Interviewer: How does an antibody grip a surface crowded with arginines, whose side chains combine a positive charge with a long, greasy stem?

Designer: Acids can pair with the charges, while nonpolar groups can lie against the stems and a nearby tryptophan. That is the chemistry of this site on the FAD assembly factor SdhE from Granulosicoccus. Every structure and outcome here is computed, not measured.

Interviewer: The target sequence is: MNVEAEKLSKLRWRCRRGMRELDQAMRAYLDDHYVAASADEQALFEELQDLQDPDLFKLISGKAKEARYQIILDKMSFTLASRT

The starting antibody Fv, numbered sequentially along each chain, is: VH: QVQLQQPGADLVRPGVSVKLSCKASGYTFTDSYINWVKQRPGQGLEWIGMIHFLDGDTRLSQKFKDKATLTVDKSSSTAYMQLSSPTSEDSAVYYCAREDVEKDALDYWGQGTLVTVSA VL: DIVLTQSPASLTVSLGQRATISCRASKSITFSIDNFLEWYQQKPGQPPKLLIYRASNLASGIPARFSGSGSRTDFTLTINPVEADDVATYYCQQDFKLPLTFGGGTKLEIK

In silico complex, binder last:
Amino acid sequence: MNVEAEKLSKLRWRCRRGMRELDQAMRAYLDDHYVAASADEQALFEELQDLQDPDLFKLISGKAKEARYQIILDKMSFTLASRT
Amino acid sequence: QVQLQQPGADLVRPGVSVKLSCKASGYTFTDSYINWVKQRPGQGLEWIGMIHFLDGDTRLSQKFKDKATLTVDKSSSTAYMQLSSPTSEDSAVYYCAREDVEKDALDYWGQGTLVTVSA
Amino acid sequence: DIVLTQSPASLTVSLGQRATISCRASKSITFSIDNFLEWYQQKPGQPPKLLIYRASNLASGIPARFSGSGSRTDFTLTINPVEADDVATYYCQQDFKLPLTFGGGTKLEIK
């Protein structure tokens, strides 16, 4: 397995949070946007993965706002909506 | 073809830790996780936890946090579950199962290891 | 924890008839269009075998006479027509929230 495939596997594991609301939002971004994103945006997504689940859930559900993550959160929401 | 190889039985003395093995072959580990499931004789199925081969990081059922420890050896493609301080309540068949991330399901199971805790 | 309640606990059907097994979740296990419910078949002395994933998708190598349906909290496994090889215990399982949990099982017998 090459280094890029191992990195994506580790990022995908980090999407596995123990609630499908979190898992599916994180997977949506990873699958559709991460590889094509800028290095700065990729770093923001990885930072988002470091949050504790309650804080992450508030952001993904829209109960809390953080302007710096908003581009990623919007892409999650758009991608999930387009799959319906 | 996907295979998860488990020893068929393990006779265990009370209080002596035992380490169960699950050797994985026939697939790419980037796309799956190994889960462990307990089944007492004639009873239903109970999830213990899961582990990522590459990270070695785990998700563990709260019920089993003080009973089970999950590890991997990447070089031998083997997942392990250690049962600490076994009692008769730990006598069961223990399955390992592959969780495929695309299916979100336990699509391949080992044959199970029957653990018997005797006096 | 999400509790899955299966009914009936056992059923007996004739060869060639339809068998219907119910699984009810203590809370919704649906997100967007996906239903995070699996069905497994277990014969004595064997591990569980995946039949259906995400409520309605047939697993590889499983005959089309098995089907799954349902959403939110109410799910059904249907076997039609029932064949002799279908004598087994059937379990539902949710993977919506950790810990993963299983239903209590439904034993299918042929009369």
């Amino acid at each position: 397995m090459n280094v890029e495939a191992e990195k994506l596997s580790k990022l995908r594991w980090r999407c596995r949070r123990g609630m499908r609301e979190l898992d599916q939002a994180m997977r949506a971004y990873l699958d559709d946007h991460y590889v094509a994103a800028s290095a700065d945006e990729q770093a923001l997504f990885e930072e988002l993965q470091d949050l504790q689940d309650p804080d992450l859930f508030k952001l993904i559900s829209g109960k809390a706002k953080e302007a710096r993550y908003q581009i990623i959160l919007d892409k999650m929401s758009f991608t999930l909506a387009s799959r319906t | 073809q996907v295979q998860l190889q488990q020893p068929g039985a393990d006779l265990v003395r009370p209080g002596v830790s035992v380490k169960l093995s699950c050797k994985a072959s026939g697939y790419t580990f980037t796309d799956s996780y190994i889960n462990w499931v307990k089944q007492r004789p004639g009873q239903g199925l109970e999830w213990i936890g899961m582990i990522h081969f590459l990270d070695g990081d785990t998700r563990l059922s709260q019920k089993f946090k003080d009973k089970a420890t999950l590890t991997v050896d990447k070089s031998s493609s083997t997942a392990y579950m250690q049962l600490s301080s076994p009692t008769s309540e730990d006598s069961a068949v223990y399955y390992c199962a592959r969780e495929d991330v695309e299916k979100d399901a336990l699509d391949y199971w080992g044959q199970g290891t029957l653990v018997t805790v005797s006096a | 924890d999400i509790v899955l309640t299966q009914s009936p606990a056992s059923l007996t059907v004739s060869l060639g008839q339809r068998a219907t097994i119910s699984c009810r979740a203590s809370k919704s296990i649906t997100f967007s269009i996906d239903n995070f419910l699996e069905w497994y078949q277990q014969k004595p002395g064997q591990p569980p075998k995946l039949l259906i994933y995400r409520a309605s998708n047939l697993a590889s190598g499983i005959p089309a006479r098995f089907s799954g349906s349902g959403s939110r909290t109410d799910f059904t496994l249907t076997i039609n027509p029932v064949e002799a090889d279908d004598v087994a215990t059937y379990y539902c399982q949710q993977d919506f929230k950790l810990p993963l949990t299983f239903g209590g099982g439904t034993k299918l017998e042929i009369k």

Where does heavy L54G/R59N stand relative to the start?

Designer: Far behind in predicted binding. In CDR-H2, L54 originally rests against target M1 and E6, while R59 lies on target W13 and hydrogen-bonds to the R16 backbone. The variant has no reliable pose, so I can't trace the damage or divide the blame.

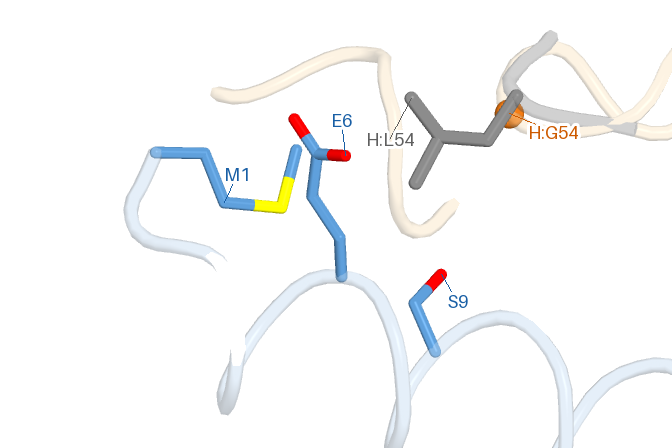
Heavy L54G, laid onto the earlier pose, near target M1, E6 and S9, with the old side chain gray, the new orange and target residues blue. Only one of the repeated predictions is pictured each time, with dashes for its possible hydrogen bonds; a bond that most other predictions lack is treated as absent in the text.

Interviewer: Does light F36M reduce affinity?

Designer: Yes, predicted affinity falls. This CDR-L1 ring covers target R20 and Q24, whereas methionine reaches only R20, and neighbouring light F31 loses target L80. A flexible chain probably supports this patch less well than a flat ring.

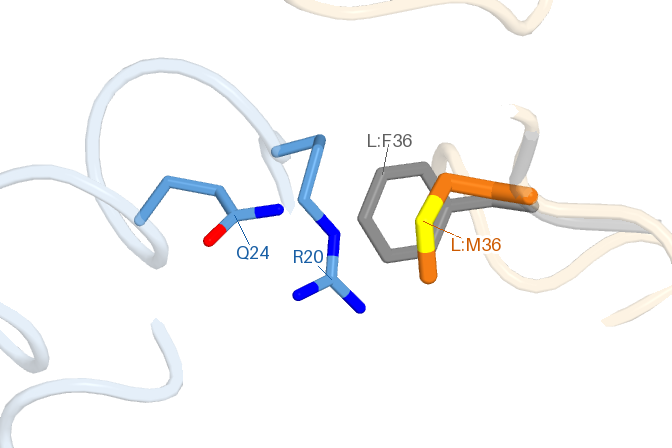
Light F36M beside target R20 and Q24.

Interviewer: What does heavy Y33F with light L98I do to affinity?

Designer: It lowers it in the model. Heavy F33, in CDR-H1, keeps target W13 and adds R16. Light I98, in CDR-L3, preserves the packing and backbone hydrogen bond with target G18. Heavy V101 slips off target R12, but the contacts don't clearly explain the decline.

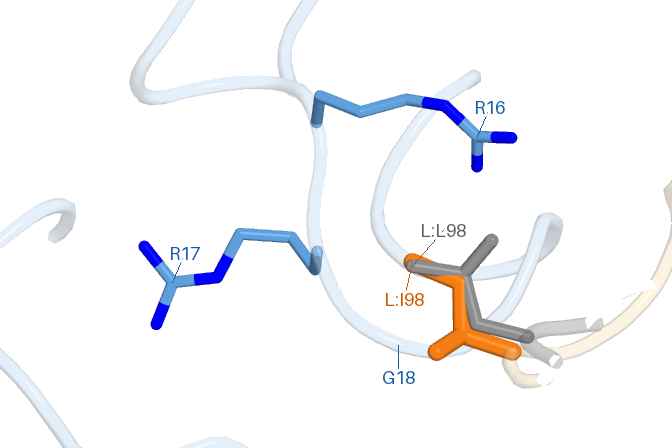
Light L98I beside target R16, R17 and G18.

Interviewer: Does light F36Q/D95A compromise binding?

Designer: Yes, it is predicted to. Glutamine keeps target R20 but loses Q24. Alanine in CDR-L3 gives up the salt bridge and backbone hydrogen bond that D95 makes with R20. Both mutations change that arginine's surroundings, so either could be responsible.

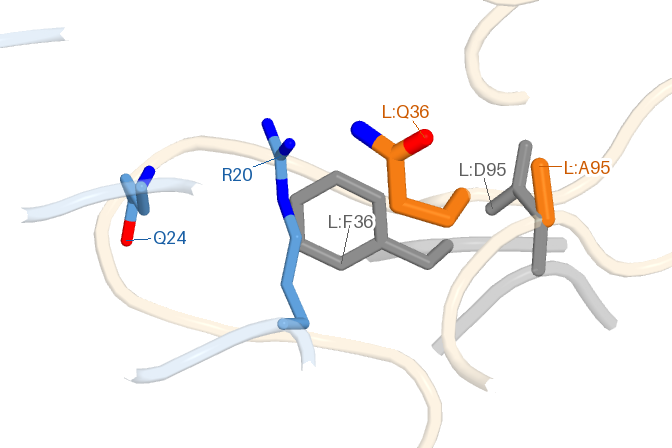
Light F36Q/D95A beside target R20 and Q24.

Interviewer: Is light K97N favourable or unfavourable?

Designer: Favourable by prediction, making it the best design so far. The CDR-L3 lysine only grazes target G18, and asparagine only brushes G18, M19 and R20. A few contacts elsewhere even disappear. My inference is that removing a positive charge near so many arginines helps.

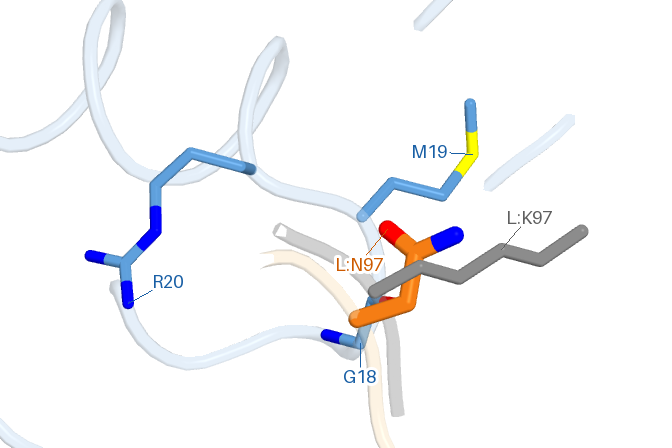
Light K97N beside target G18, M19 and R20.

Interviewer: With K97N carried forward, where does heavy D104G with light F31V stand?

Designer: Behind in predicted binding. Heavy D104, in CDR-H3, forms salt bridges with target R20 and R27, which glycine cannot. Light F31 spans target E21, Q24 and L80, while valine reaches just R20 and E21. Lost charge pairing and lost coverage are both plausible costs.

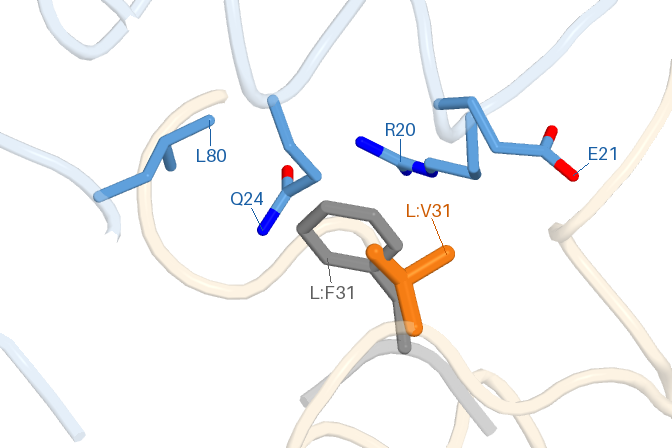
Light F31V beside target R20, E21, Q24 and L80.

Interviewer: Does heavy R59E reduce affinity?

Designer: Yes, sharply, according to the prediction. Glutamate still touches target W13 but cannot donate the hydrogen bond to the R16 backbone. Arginine probably suits both that backbone and the tryptophan ring, despite the target's positive charge. Its loss may also explain the first trial.

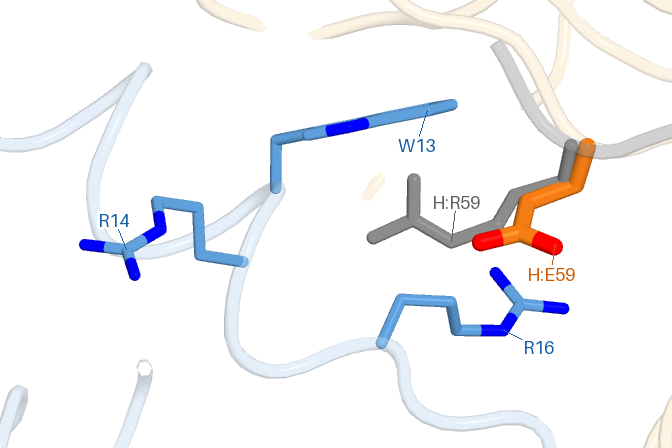
Heavy R59E beside target W13, R14 and R16.

Interviewer: What does light L98F do to affinity?

Designer: It raises predicted affinity, giving a new best design so far. Leucine packs only against target G18. Phenylalanine keeps the backbone hydrogen bond there and spreads across R16, R17 and G18, while heavy R59 gains a bond to the target W13 backbone. The broad ring seems to suit this arginine-rich loop.

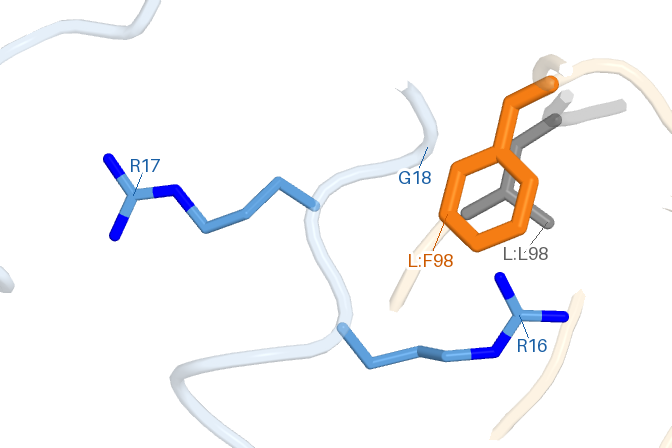
Light L98F beside target R16, R17 and G18.

Interviewer: On that design, does heavy D55E compromise binding?

Designer: No, the two are predicted to be about equal. The CDR-H2 aspartate hardly reaches target K10 and W13. Longer glutamate packs against K10 and forms a salt bridge with R14, yet without clear benefit, so it isn't kept.

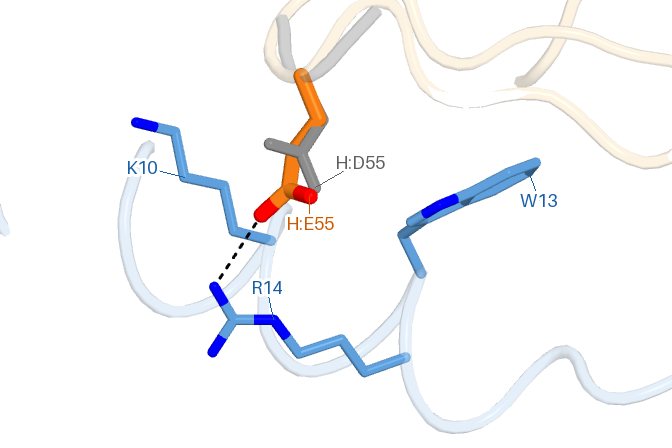
Heavy D55E beside target K10, W13 and R14.

Interviewer: Is light F98K favourable or unfavourable?

Designer: Unfavourable, in the model. The backbone bond to target G18 survives, but packing shrinks to R16 alone, with lysine's positive charge close to that arginine. Repulsion and reduced coverage probably both matter.

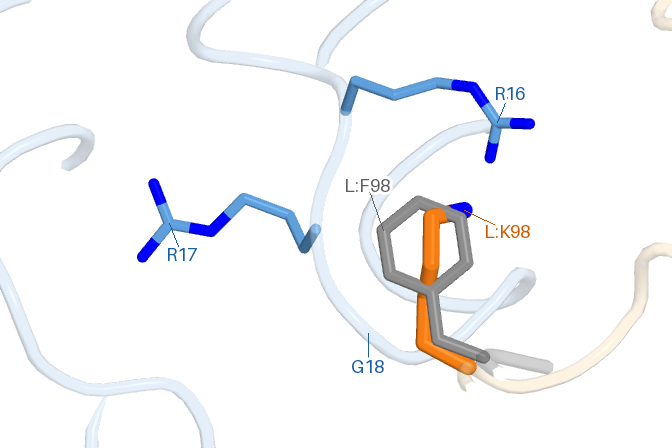
Light F98K beside target R16, R17 and G18.

Interviewer: Where does heavy E102D stand relative to the best design so far?

Designer: About level in predicted binding. This CDR-H3 glutamate has no consistent partner at this stage, while aspartate pairs with target R12. Again, a new salt bridge brings no evident gain, and E102 stays.

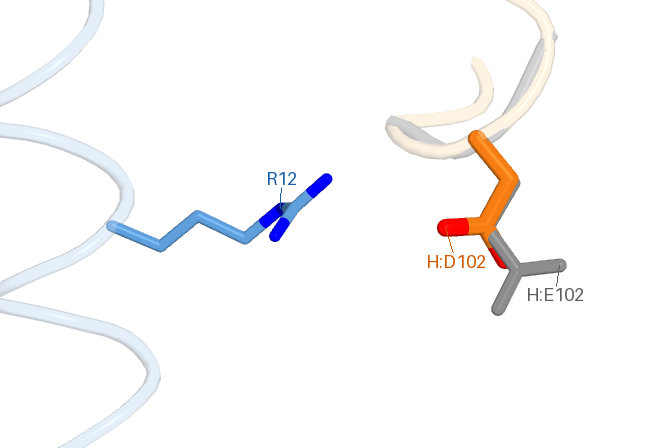
Heavy E102D beside target R12.

Interviewer: Does heavy Y33V/M50Q reduce affinity?

Designer: Yes, the computed drop is large. Y33 and the CDR-H2 residue M50 both pack against target W13 and R16. Their replacements keep W13, with glutamine adding a hydrogen bond, but both lose R16. So does heavy E99, whose salt bridge breaks. Together the originals appear to hold that arginine in place.

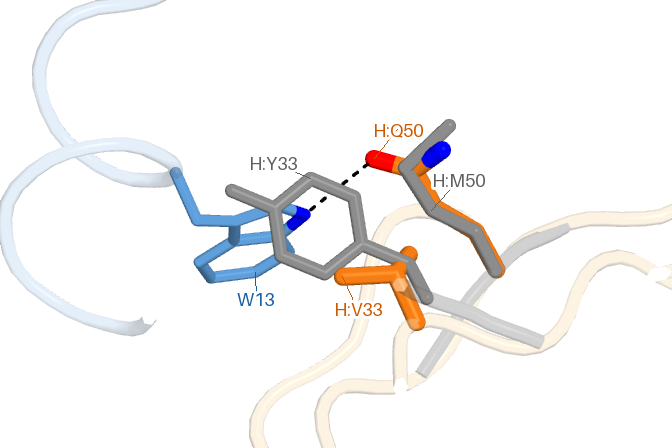
Heavy Y33V/M50Q near target W13, with the old binder laid onto the new pose.

Interviewer: What does heavy H52N do to affinity?

Designer: It leaves predicted affinity about the same. Histidine, in CDR-H2, hydrogen-bonds to target S9 and touches K10 and W13. Asparagine retains only W13, suggesting the other contacts are dispensable. H52 remains.

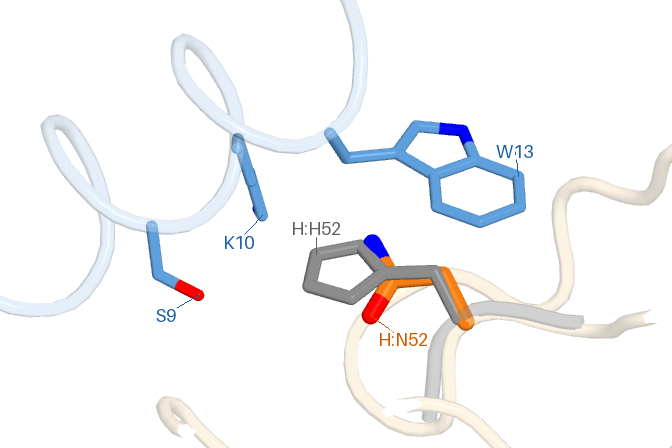
Heavy H52N beside target S9, K10 and W13.

Interviewer: Does heavy L54V compromise binding?

Designer: No, it roughly matches the best design so far in the prediction. Valine keeps target E6 and trades M1 for K10, while heavy framework residue K74 gains a salt bridge with E6. Either nonpolar side chain seems adequate, and leucine stays.

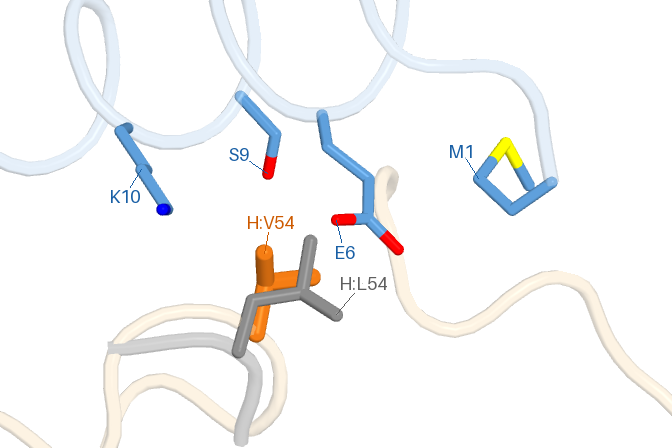
Heavy L54V beside target M1, E6, S9 and K10.

Interviewer: Is heavy D55E/D104E favourable or unfavourable?

Designer: Favourable, the model says, and both are kept. E55 now packs against target K10 and W13. E104 retains the salt bridge to target R20 but loses R27 and approaches the like-charged D23. Heavy E102 takes over R27, and light R54 no longer sits close to that positive charge. Since D55E alone looks neutral, the gain may come from D104E or from the pairing.

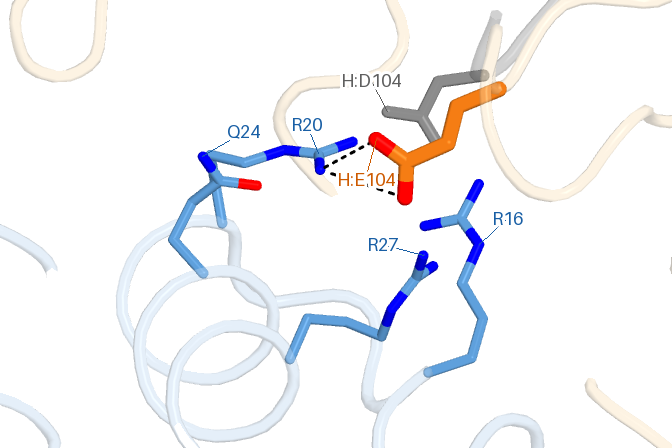
Heavy D104E beside target R16, R20, Q24 and R27.

Interviewer: Which design comes out best overall?

Designer: The one with heavy D55E/D104E and light K97N/L98F. It is predicted to bind far better than the start, with a confidently modelled interface. Its sequence is: VH: QVQLQQPGADLVRPGVSVKLSCKASGYTFTDSYINWVKQRPGQGLEWIGMIHFLEGDTRLSQKFKDKATLTVDKSSSTAYMQLSSPTSEDSAVYYCAREDVEKEALDYWGQGTLVTVSA VL: DIVLTQSPASLTVSLGQRATISCRASKSITFSIDNFLEWYQQKPGQPPKLLIYRASNLASGIPARFSGSGSRTDFTLTINPVEADDVATYYCQQDFNFPLTFGGGTKLEIK

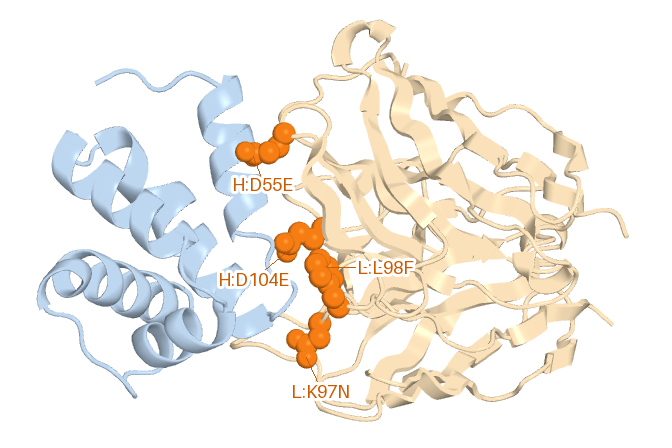
The final complex, with the target pale blue, the binder pale orange and side chains that differ from the start as orange spheres.

Interviewer: So what does this target want from a binder?

Designer: The predictions favour enclosing target W13 and R16 with heavy Y33, M50 and R59, with heavy E99 pairing with R16. They favour aromatic rings at light 98, over the target's R16 to G18 loop, and at light 36 against R20. Light F31 and the acids at light 95 and heavy 104 also surround R20, although the evidence for them comes from paired mutations. Neutral asparagine is preferred at light 97, while heavy 52, 54, 55 and 102 tolerate the modest substitutions tried.

They argue against lysine at light 97 or 98, against trading away those rings, and against adding acids indiscriminately: even facing this positive surface, heavy 59 is predicted to do much better as arginine.